The starting design is a helical minibinder of 63 residues that rests its first two helices against YceD, the large ribosomal RNA subunit accumulation protein of Betaproteobacteria. Every structure and outcome described here is computed, and none has been measured.

Target sequence: MKNNYNLQNFDLYRFIAKKERICDKISVFKFNRLSDFKISDGDSLFYDVSISEVLGHHFLNLELNIDLRLLCCRCLEDVELKLKTSNRYELVQAASKSEKHVIDDIKIEIVDNFDLLSFIEDEILLELPTSPKHAFECN

Starting binder: MREERRLELILPKLRLFAYLMRRYQEYVREGRRGYARYIFRRIEEKFPRSIVEKYIIYIKLNN

Predicted complex (target, then binder):
Amino acid sequence: MKNNYNLQNFDLYRFIAKKERICDKISVFKFNRLSDFKISDGDSLFYDVSISEVLGHHFLNLELNIDLRLLCCRCLEDVELKLKTSNRYELVQAASKSEKHVIDDIKIEIVDNFDLLSFIEDEILLELPTSPKHAFECN
Amino acid sequence: MREERRLELILPKLRLFAYLMRRYQEYVREGRRGYARYIFRRIEEKFPRSIVEKYIIYIKLNN
């Protein structure tokens, strides 16, 4: 939309310096690896990525919202799932010695060519249920 | 549910595990230590400990 960022070659230095926020929808079809889990092509992902600062540390905030159709592990019919995540990642200099007792557990090295698209896919894959089930008893 | 059909449910889990472990290895090779540690912890939380341990041995053998 109004952003000048390439999600597959994302300049984190620029993003931090401008304290920007971008959000948009992505067709799940653009995520080649998600197709291996029988996710419908019609599903879309909403992302919202921004920068925040806490006590002199910079963080990447990533909110993901995705509607999926997976196979139910009980009846093998489609299950519609709505996944919503909110994660925060500390941004650190590459090759720097980071302290082990930092405020958060998650660190991303700052680079000018970050593959944010693949990163988003990884986070989605980490959130997929391993045993999708309907909320009702199916047979 | 018959146990033979459990393979249809298990294979997607194994495929997911394999993809995430490959991503972990790619992050390690790229020098992205922070995220590599994070994704590995998430994998350990998501999958049975026995499969993770066997895969780690496999990685070391294939160096």

Much of the binder lies along one target helix. Binder L16, L20 and I39 cover its leucines, L125 and L126, while binder R23, Y27, Y35, Y38 and R42 meet its acidic D122, E123 and E127. Binder K46 reaches the backbone at the end of that helix. Toward the edges, the start of binder helix 1 touches target L76, and the start of helix 2 hydrogen-bonds to a target strand at K107 and E109. Each step makes replacements in the parent, the best design so far, and is judged against it.

The first step, L16A, is predicted to bind more weakly than the parent. Leucine at this position in helix 1 touches target F37 and L125, whereas alanine reaches only L125. Binder K46 also loses its hydrogen bonds to the target backbone, though it gains a salt bridge to target E127. A methyl group is probably too small to fill this hydrophobic space.

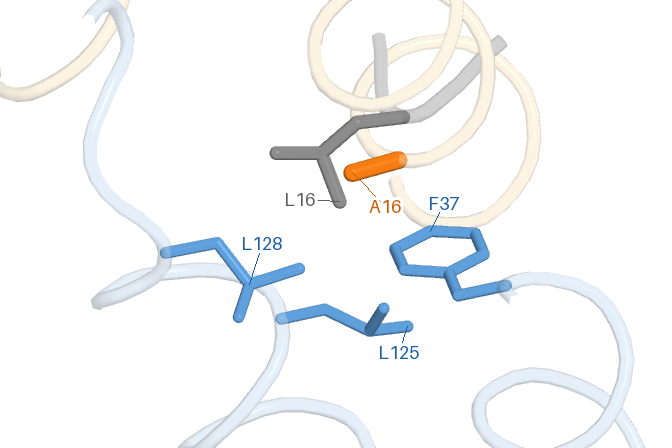
L16A near target F37, L125 and L128, with the old side chain in gray, the new one in orange and target residues in blue. Only one of the repeated predictions is pictured each time, with dashes for its possible hydrogen bonds; the text goes by what most predictions agree on, which may be fewer bonds.

I39L, in helix 2, scores below the parent. Both side chains rest on target L126, so the contacts do not explain the difference. The two are equal in size but branch at different carbons, which may affect the fit.

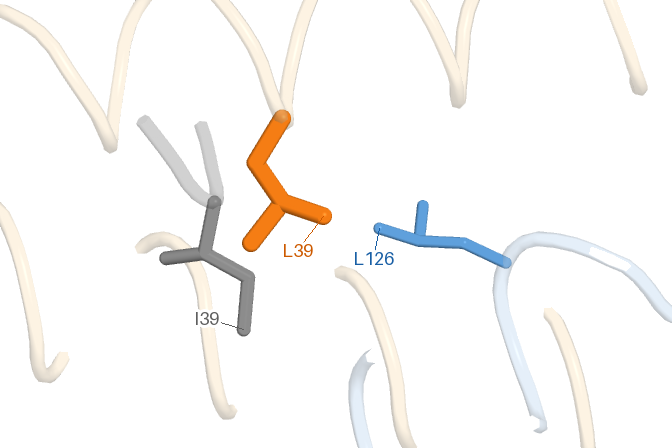
I39L beside target L126.

R23L is expected to reduce affinity sharply. The parent's arginine extends from helix 1 to form a salt bridge with target D122, and with leucine the binder has no reliably predicted placement. Leucine cannot pair with a carboxylate, which suggests that the charge matters here.

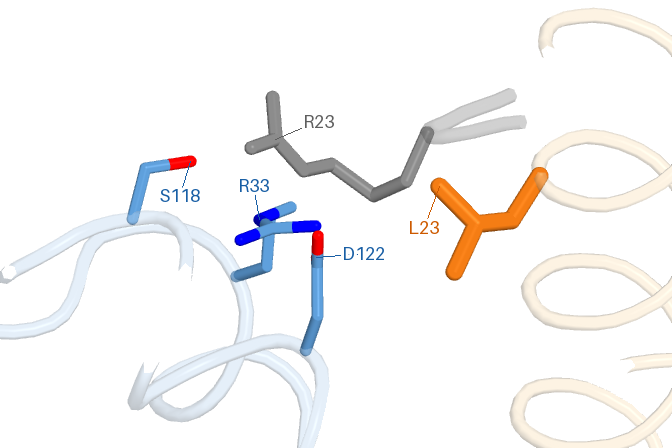
R23L with target R33, S118 and D122.

Together, L16Y and Y38W score far below the parent. No dependable model of the complex emerges. Tyrosine may crowd the space that binder L16 occupies by target F37 and L125, and tryptophan lacks the hydroxyl that binder Y38 offers to target E123. Either replacement, or both, could be responsible.

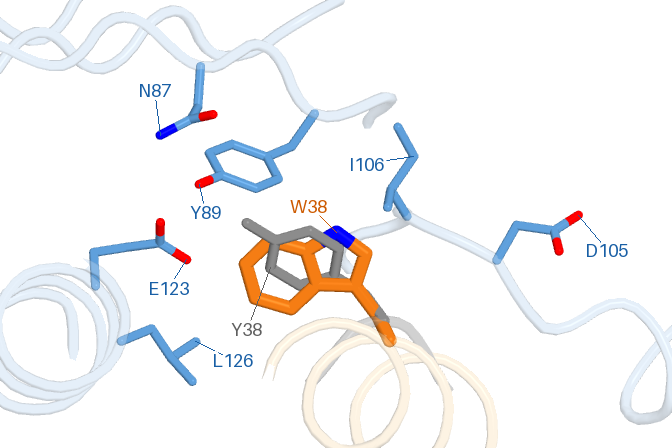
Y38W with target residues including I106, E123 and L126.

The combination of L16I and I39V is computed to be unfavorable. Isoleucine 16 keeps target F37 but trades L125 for L128, and the shorter valine 39 loses steady contact with target L126. Poorer coverage of the two neighboring target leucines is a plausible cause, though the replacements cannot be judged separately.

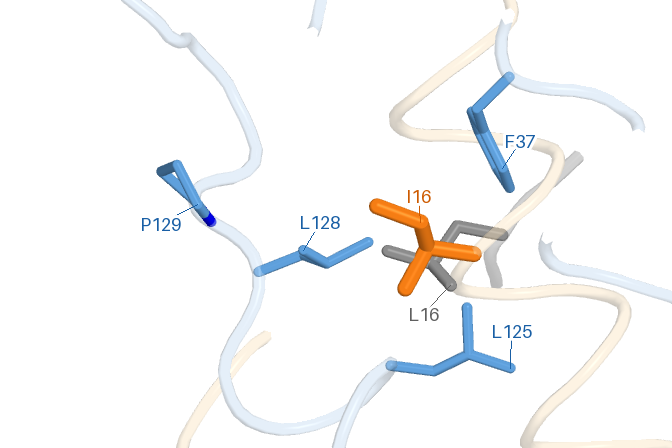
L16I among target F37, L125, L128 and P129.

With I39T, the binder is predicted to bind more weakly. Its position on the target also becomes uncertain. Threonine branches as isoleucine does, but is smaller and carries a hydroxyl, probably a poor match for the nonpolar side chain of target L126.

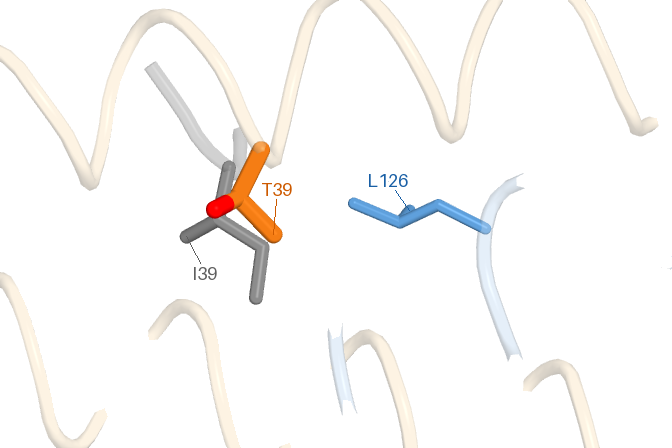
I39T next to target L126.

Pairing I39L with Y58W gives a design that scores below the parent. Leucine 39 again lies against target L126, while position 58, in helix 3, has no lasting target contact as either tyrosine or tryptophan. The result resembles that of I39L alone, with no sign that tryptophan compensates.

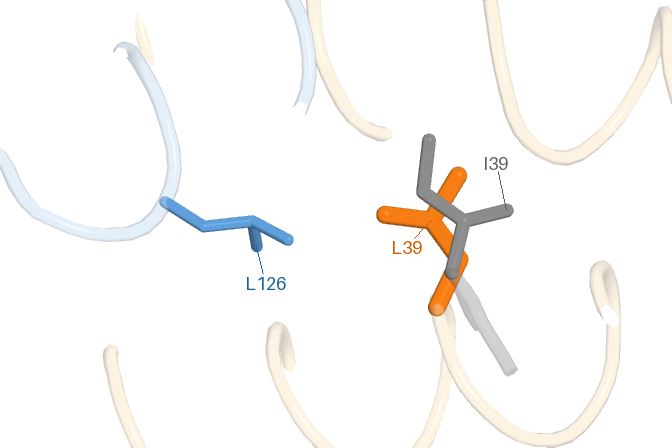
I39L and target L126.

K46Y is computed to be strongly unfavorable. In the parent, this helix 2 lysine touches target L126 and T130 and hydrogen-bonds to the backbone of L126 and L128. Backbone carbonyls exposed at the end of a helix are good partners for an ammonium group. Tyrosine probably cannot reproduce that arrangement, and the variant yields no trustworthy pose.

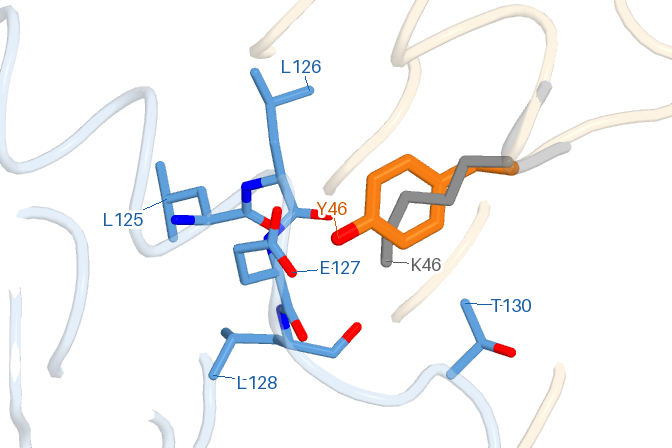
K46Y laid onto the earlier design's pose, near target L126, L128 and T130.

The next step combines K13E with G34N and is expected to enhance affinity. Position 13, in helix 1, touches target T130 before and after the charge reversal. At the start of helix 2, asparagine 34 keeps glycine's backbone hydrogen bond to target E109, adds another through its side chain, and packs against target K107 and E109. Binder L16 also picks up target L128. The added grip on the strand is a plausible explanation, but neither replacement is tested alone. Both are carried into the new parent.

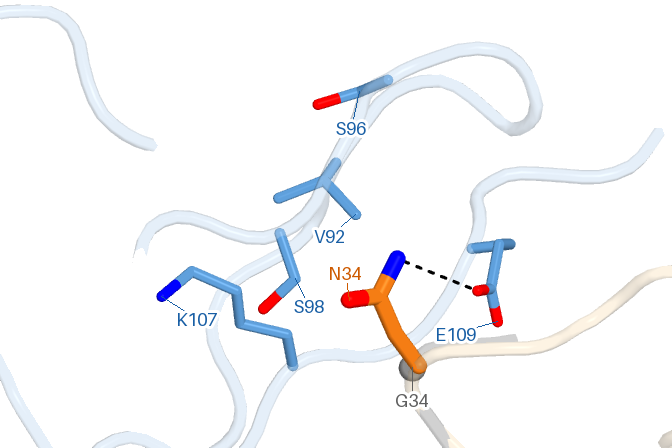
G34N with target residues including K107 and E109.

Y19F leaves predicted affinity about the same. Phenylalanine preserves this helix 1 position's packing against target R33, D36 and F37, but gives up the hydrogen bond to D36. That bond appears to contribute little, perhaps because water can satisfy the aspartate instead. The parent keeps its tyrosine.

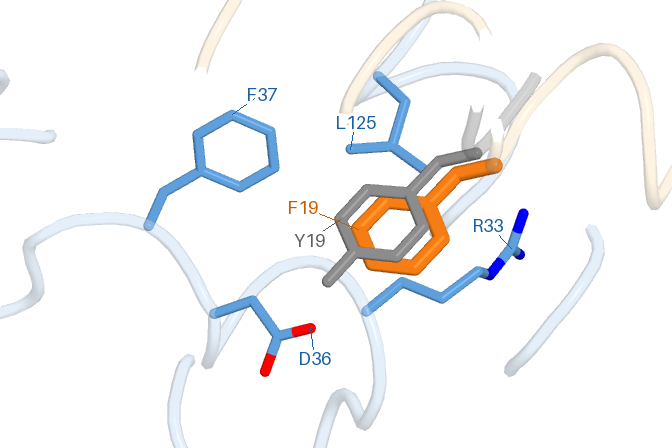
Y19F beside target R33, D36, F37 and L125.

Y38F scores below the parent. The ring in helix 2 still meets target I106, but its hydrogen bond to target E123 is gone, and binder L16 slips off target L128. Removing a tyrosine hydroxyl thus seems to cost more here than at position 19, so such bonds need to be judged individually.

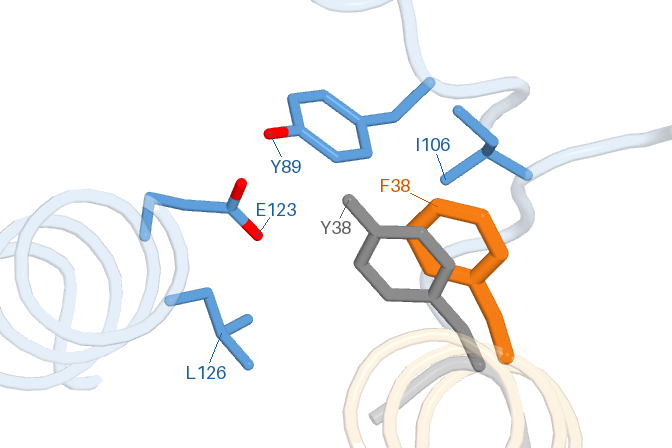
Y38F with target Y89, I106, E123 and L126.

The Y35R variant is predicted to bind more tightly. In the parent, this helix 2 tyrosine packs against target I108 and F119 and hydrogen-bonds to E123. Arginine gives up I108 but stays on F119, and forms salt bridges with both target D122 and E123. It also hydrogen-bonds to the backbone of target F119 and, through its own backbone, to target E109. A long, positive side chain appears to suit this acidic patch well enough to outweigh binder L16 and Y19 losing touch with target F37. This design becomes the parent.

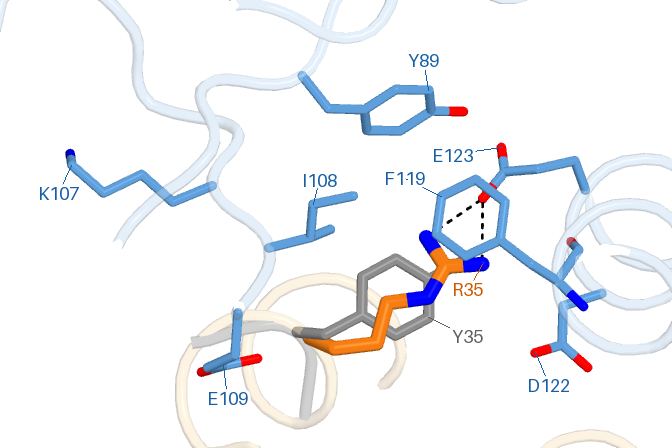
Y35R among target residues including E109, F119, D122 and E123.

Making L9V and R41F together produces no clear change in predicted binding. In helix 1, position 9 shifts from target L76 to C73. In helix 2, R41 only grazes target I106, and phenylalanine finds no regular partner. Binder R5 and E8 gain contacts around target R74 and L76, while binder R15 loses a salt bridge to target D36 and binder R35 a bond to the target backbone. These shifts may simply cancel, and neither replacement is kept.

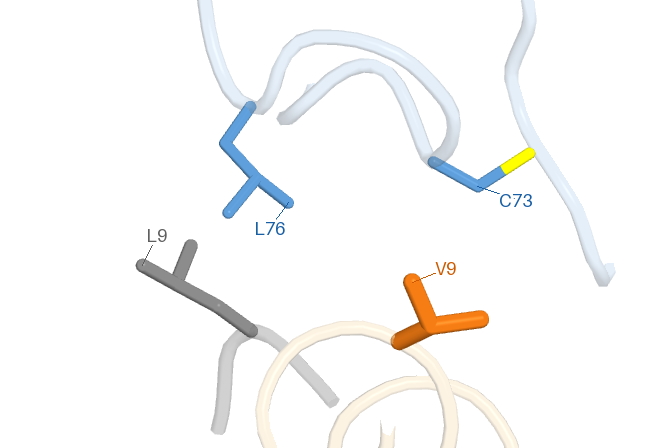
L9V near target C73 and L76, with the old binder laid onto the new pose.

Applied to the current parent, I39L is expected to reduce affinity. Isoleucine now only brushes target D122 and L126, and leucine sits more fully on L126. However, binder R35 and R42 lose hydrogen bonds to the target backbone, and binder R15 loses its salt bridge. Leucine may gain its closer contact by disturbing the surrounding fit.

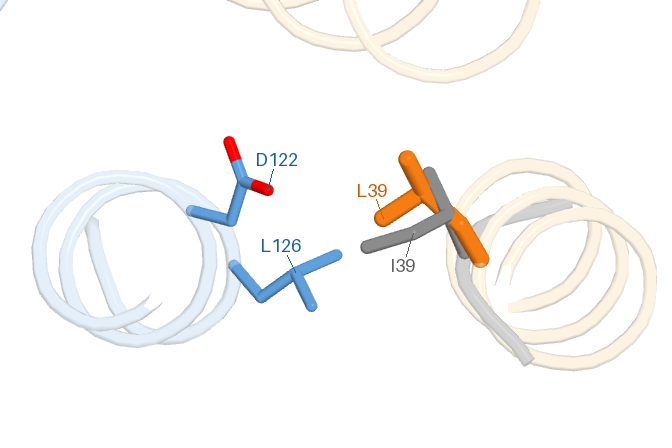
I39L with target D122 and L126.

R23N scores far below the parent. The salt bridge to target D122 is no longer possible, and the prediction fails to settle on a convincing complex. Since both polar asparagine and nonpolar leucine fare badly, the position likely needs arginine's charge, its reach, or both.

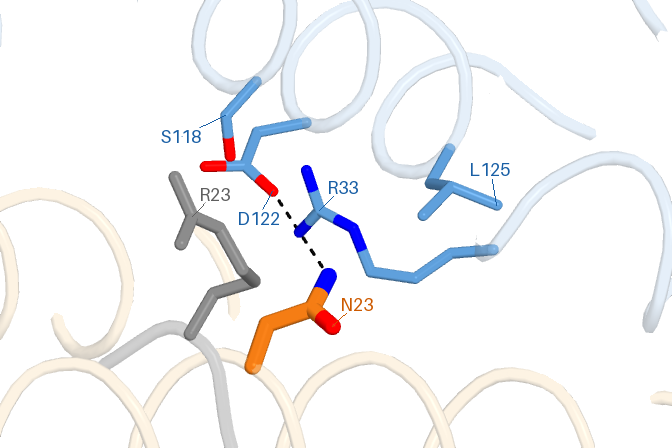
R23N near target R33, S118, D122 and L125.

For R42G, the computed effect is very unfavorable. This helix 2 arginine lies across target L126, hydrogen-bonds to its backbone and pairs with target E127. Glycine removes the side chain altogether and may also loosen the binder helix. The variant cannot be placed on the target with confidence.

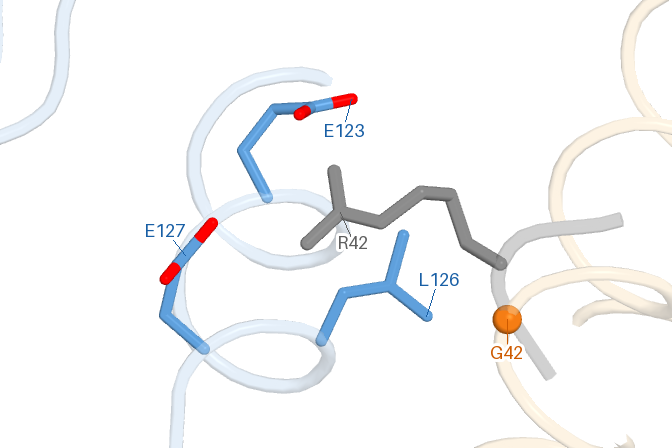
R42G beside target E123, L126 and E127.

A binder carrying R32I and K46I is predicted to bind far more weakly. Its pose is unresolved. In the parent, binder R32 reaches from a loop to target E109 and V111, while binder K46 bonds to the backbone at the end of the target helix. An isoleucine side chain cannot donate those hydrogen bonds. This agrees with the K46Y result, although R32I may also contribute.

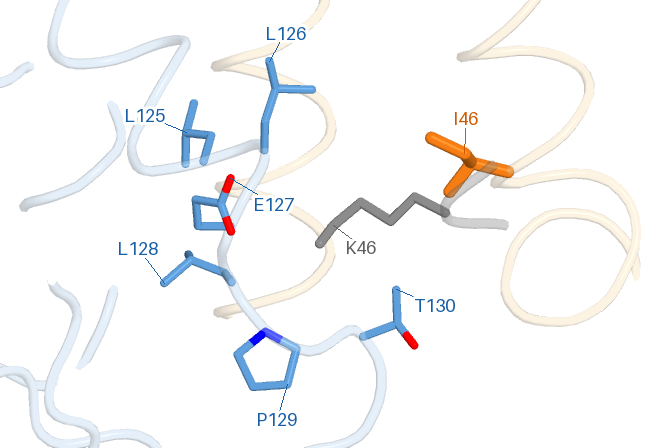
K46I laid onto the earlier design's pose, near target L126, L128 and T130.

P12N scores above the parent. Proline in helix 1 scarcely reaches target T130, whereas asparagine packs against target F37. Further toward the binder's N-terminus, R2 gains contact with target L76, and R5 bonds to the L76 backbone and forms a salt bridge with target E77. Binder R15 loses its salt bridge, and binder R35 its bond to the backbone of target F119. Proline lacks the amide hydrogen that a regular helix needs, so replacing it may let the helix lie better along the target. The replacement is kept.

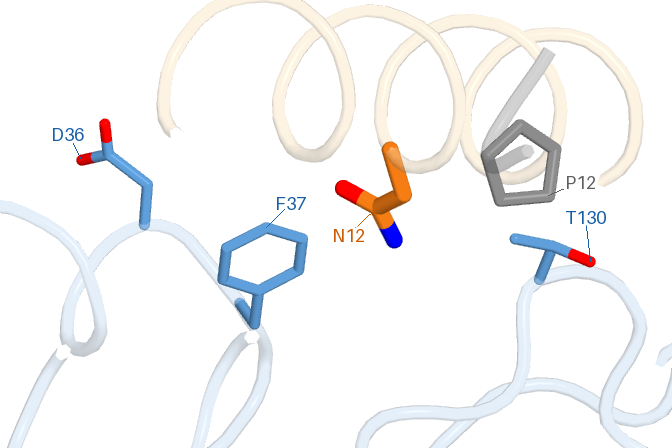
P12N with target D36, F37 and T130.

The best design overall therefore carries P12N, K13E, G34N and Y35R. It scores far above the starting design, and its interface is predicted with confidence.

Final binder: MREERRLELILNELRLFAYLMRRYQEYVREGRRNRARYIFRRIEEKFPRSIVEKYIIYIKLNN

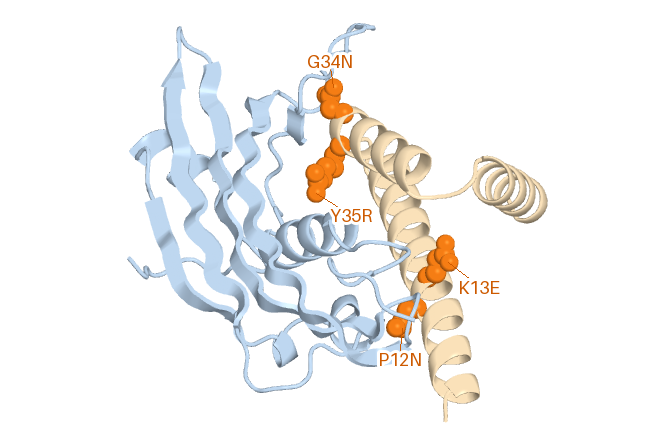
The final complex, with the target in pale blue, the binder in pale orange and the side chains that differ from the start as orange spheres.

Against this target, the predictions favor a snug hydrophobic center bordered by long, positive side chains. Binder L16 and I39 suit the surface formed by target F37, L125 and L126, and even close substitutes score lower in the designs tried. Arginines at binder positions 23, 35 and 42 match target D122, E123 and E127, while lysine at 46 supplies hydrogen bonds to the end of the target helix. Tyrosine is preferred to phenylalanine at binder position 38, but either serves at 19. Toward the edges, the predictions favor asparagine over proline at 12 and, as a pair, glutamate at 13 with asparagine at 34. They argue against shrinking or reshaping the central hydrophobic side chains, and most strongly against uncharged replacements at binder positions 23, 42 and 46.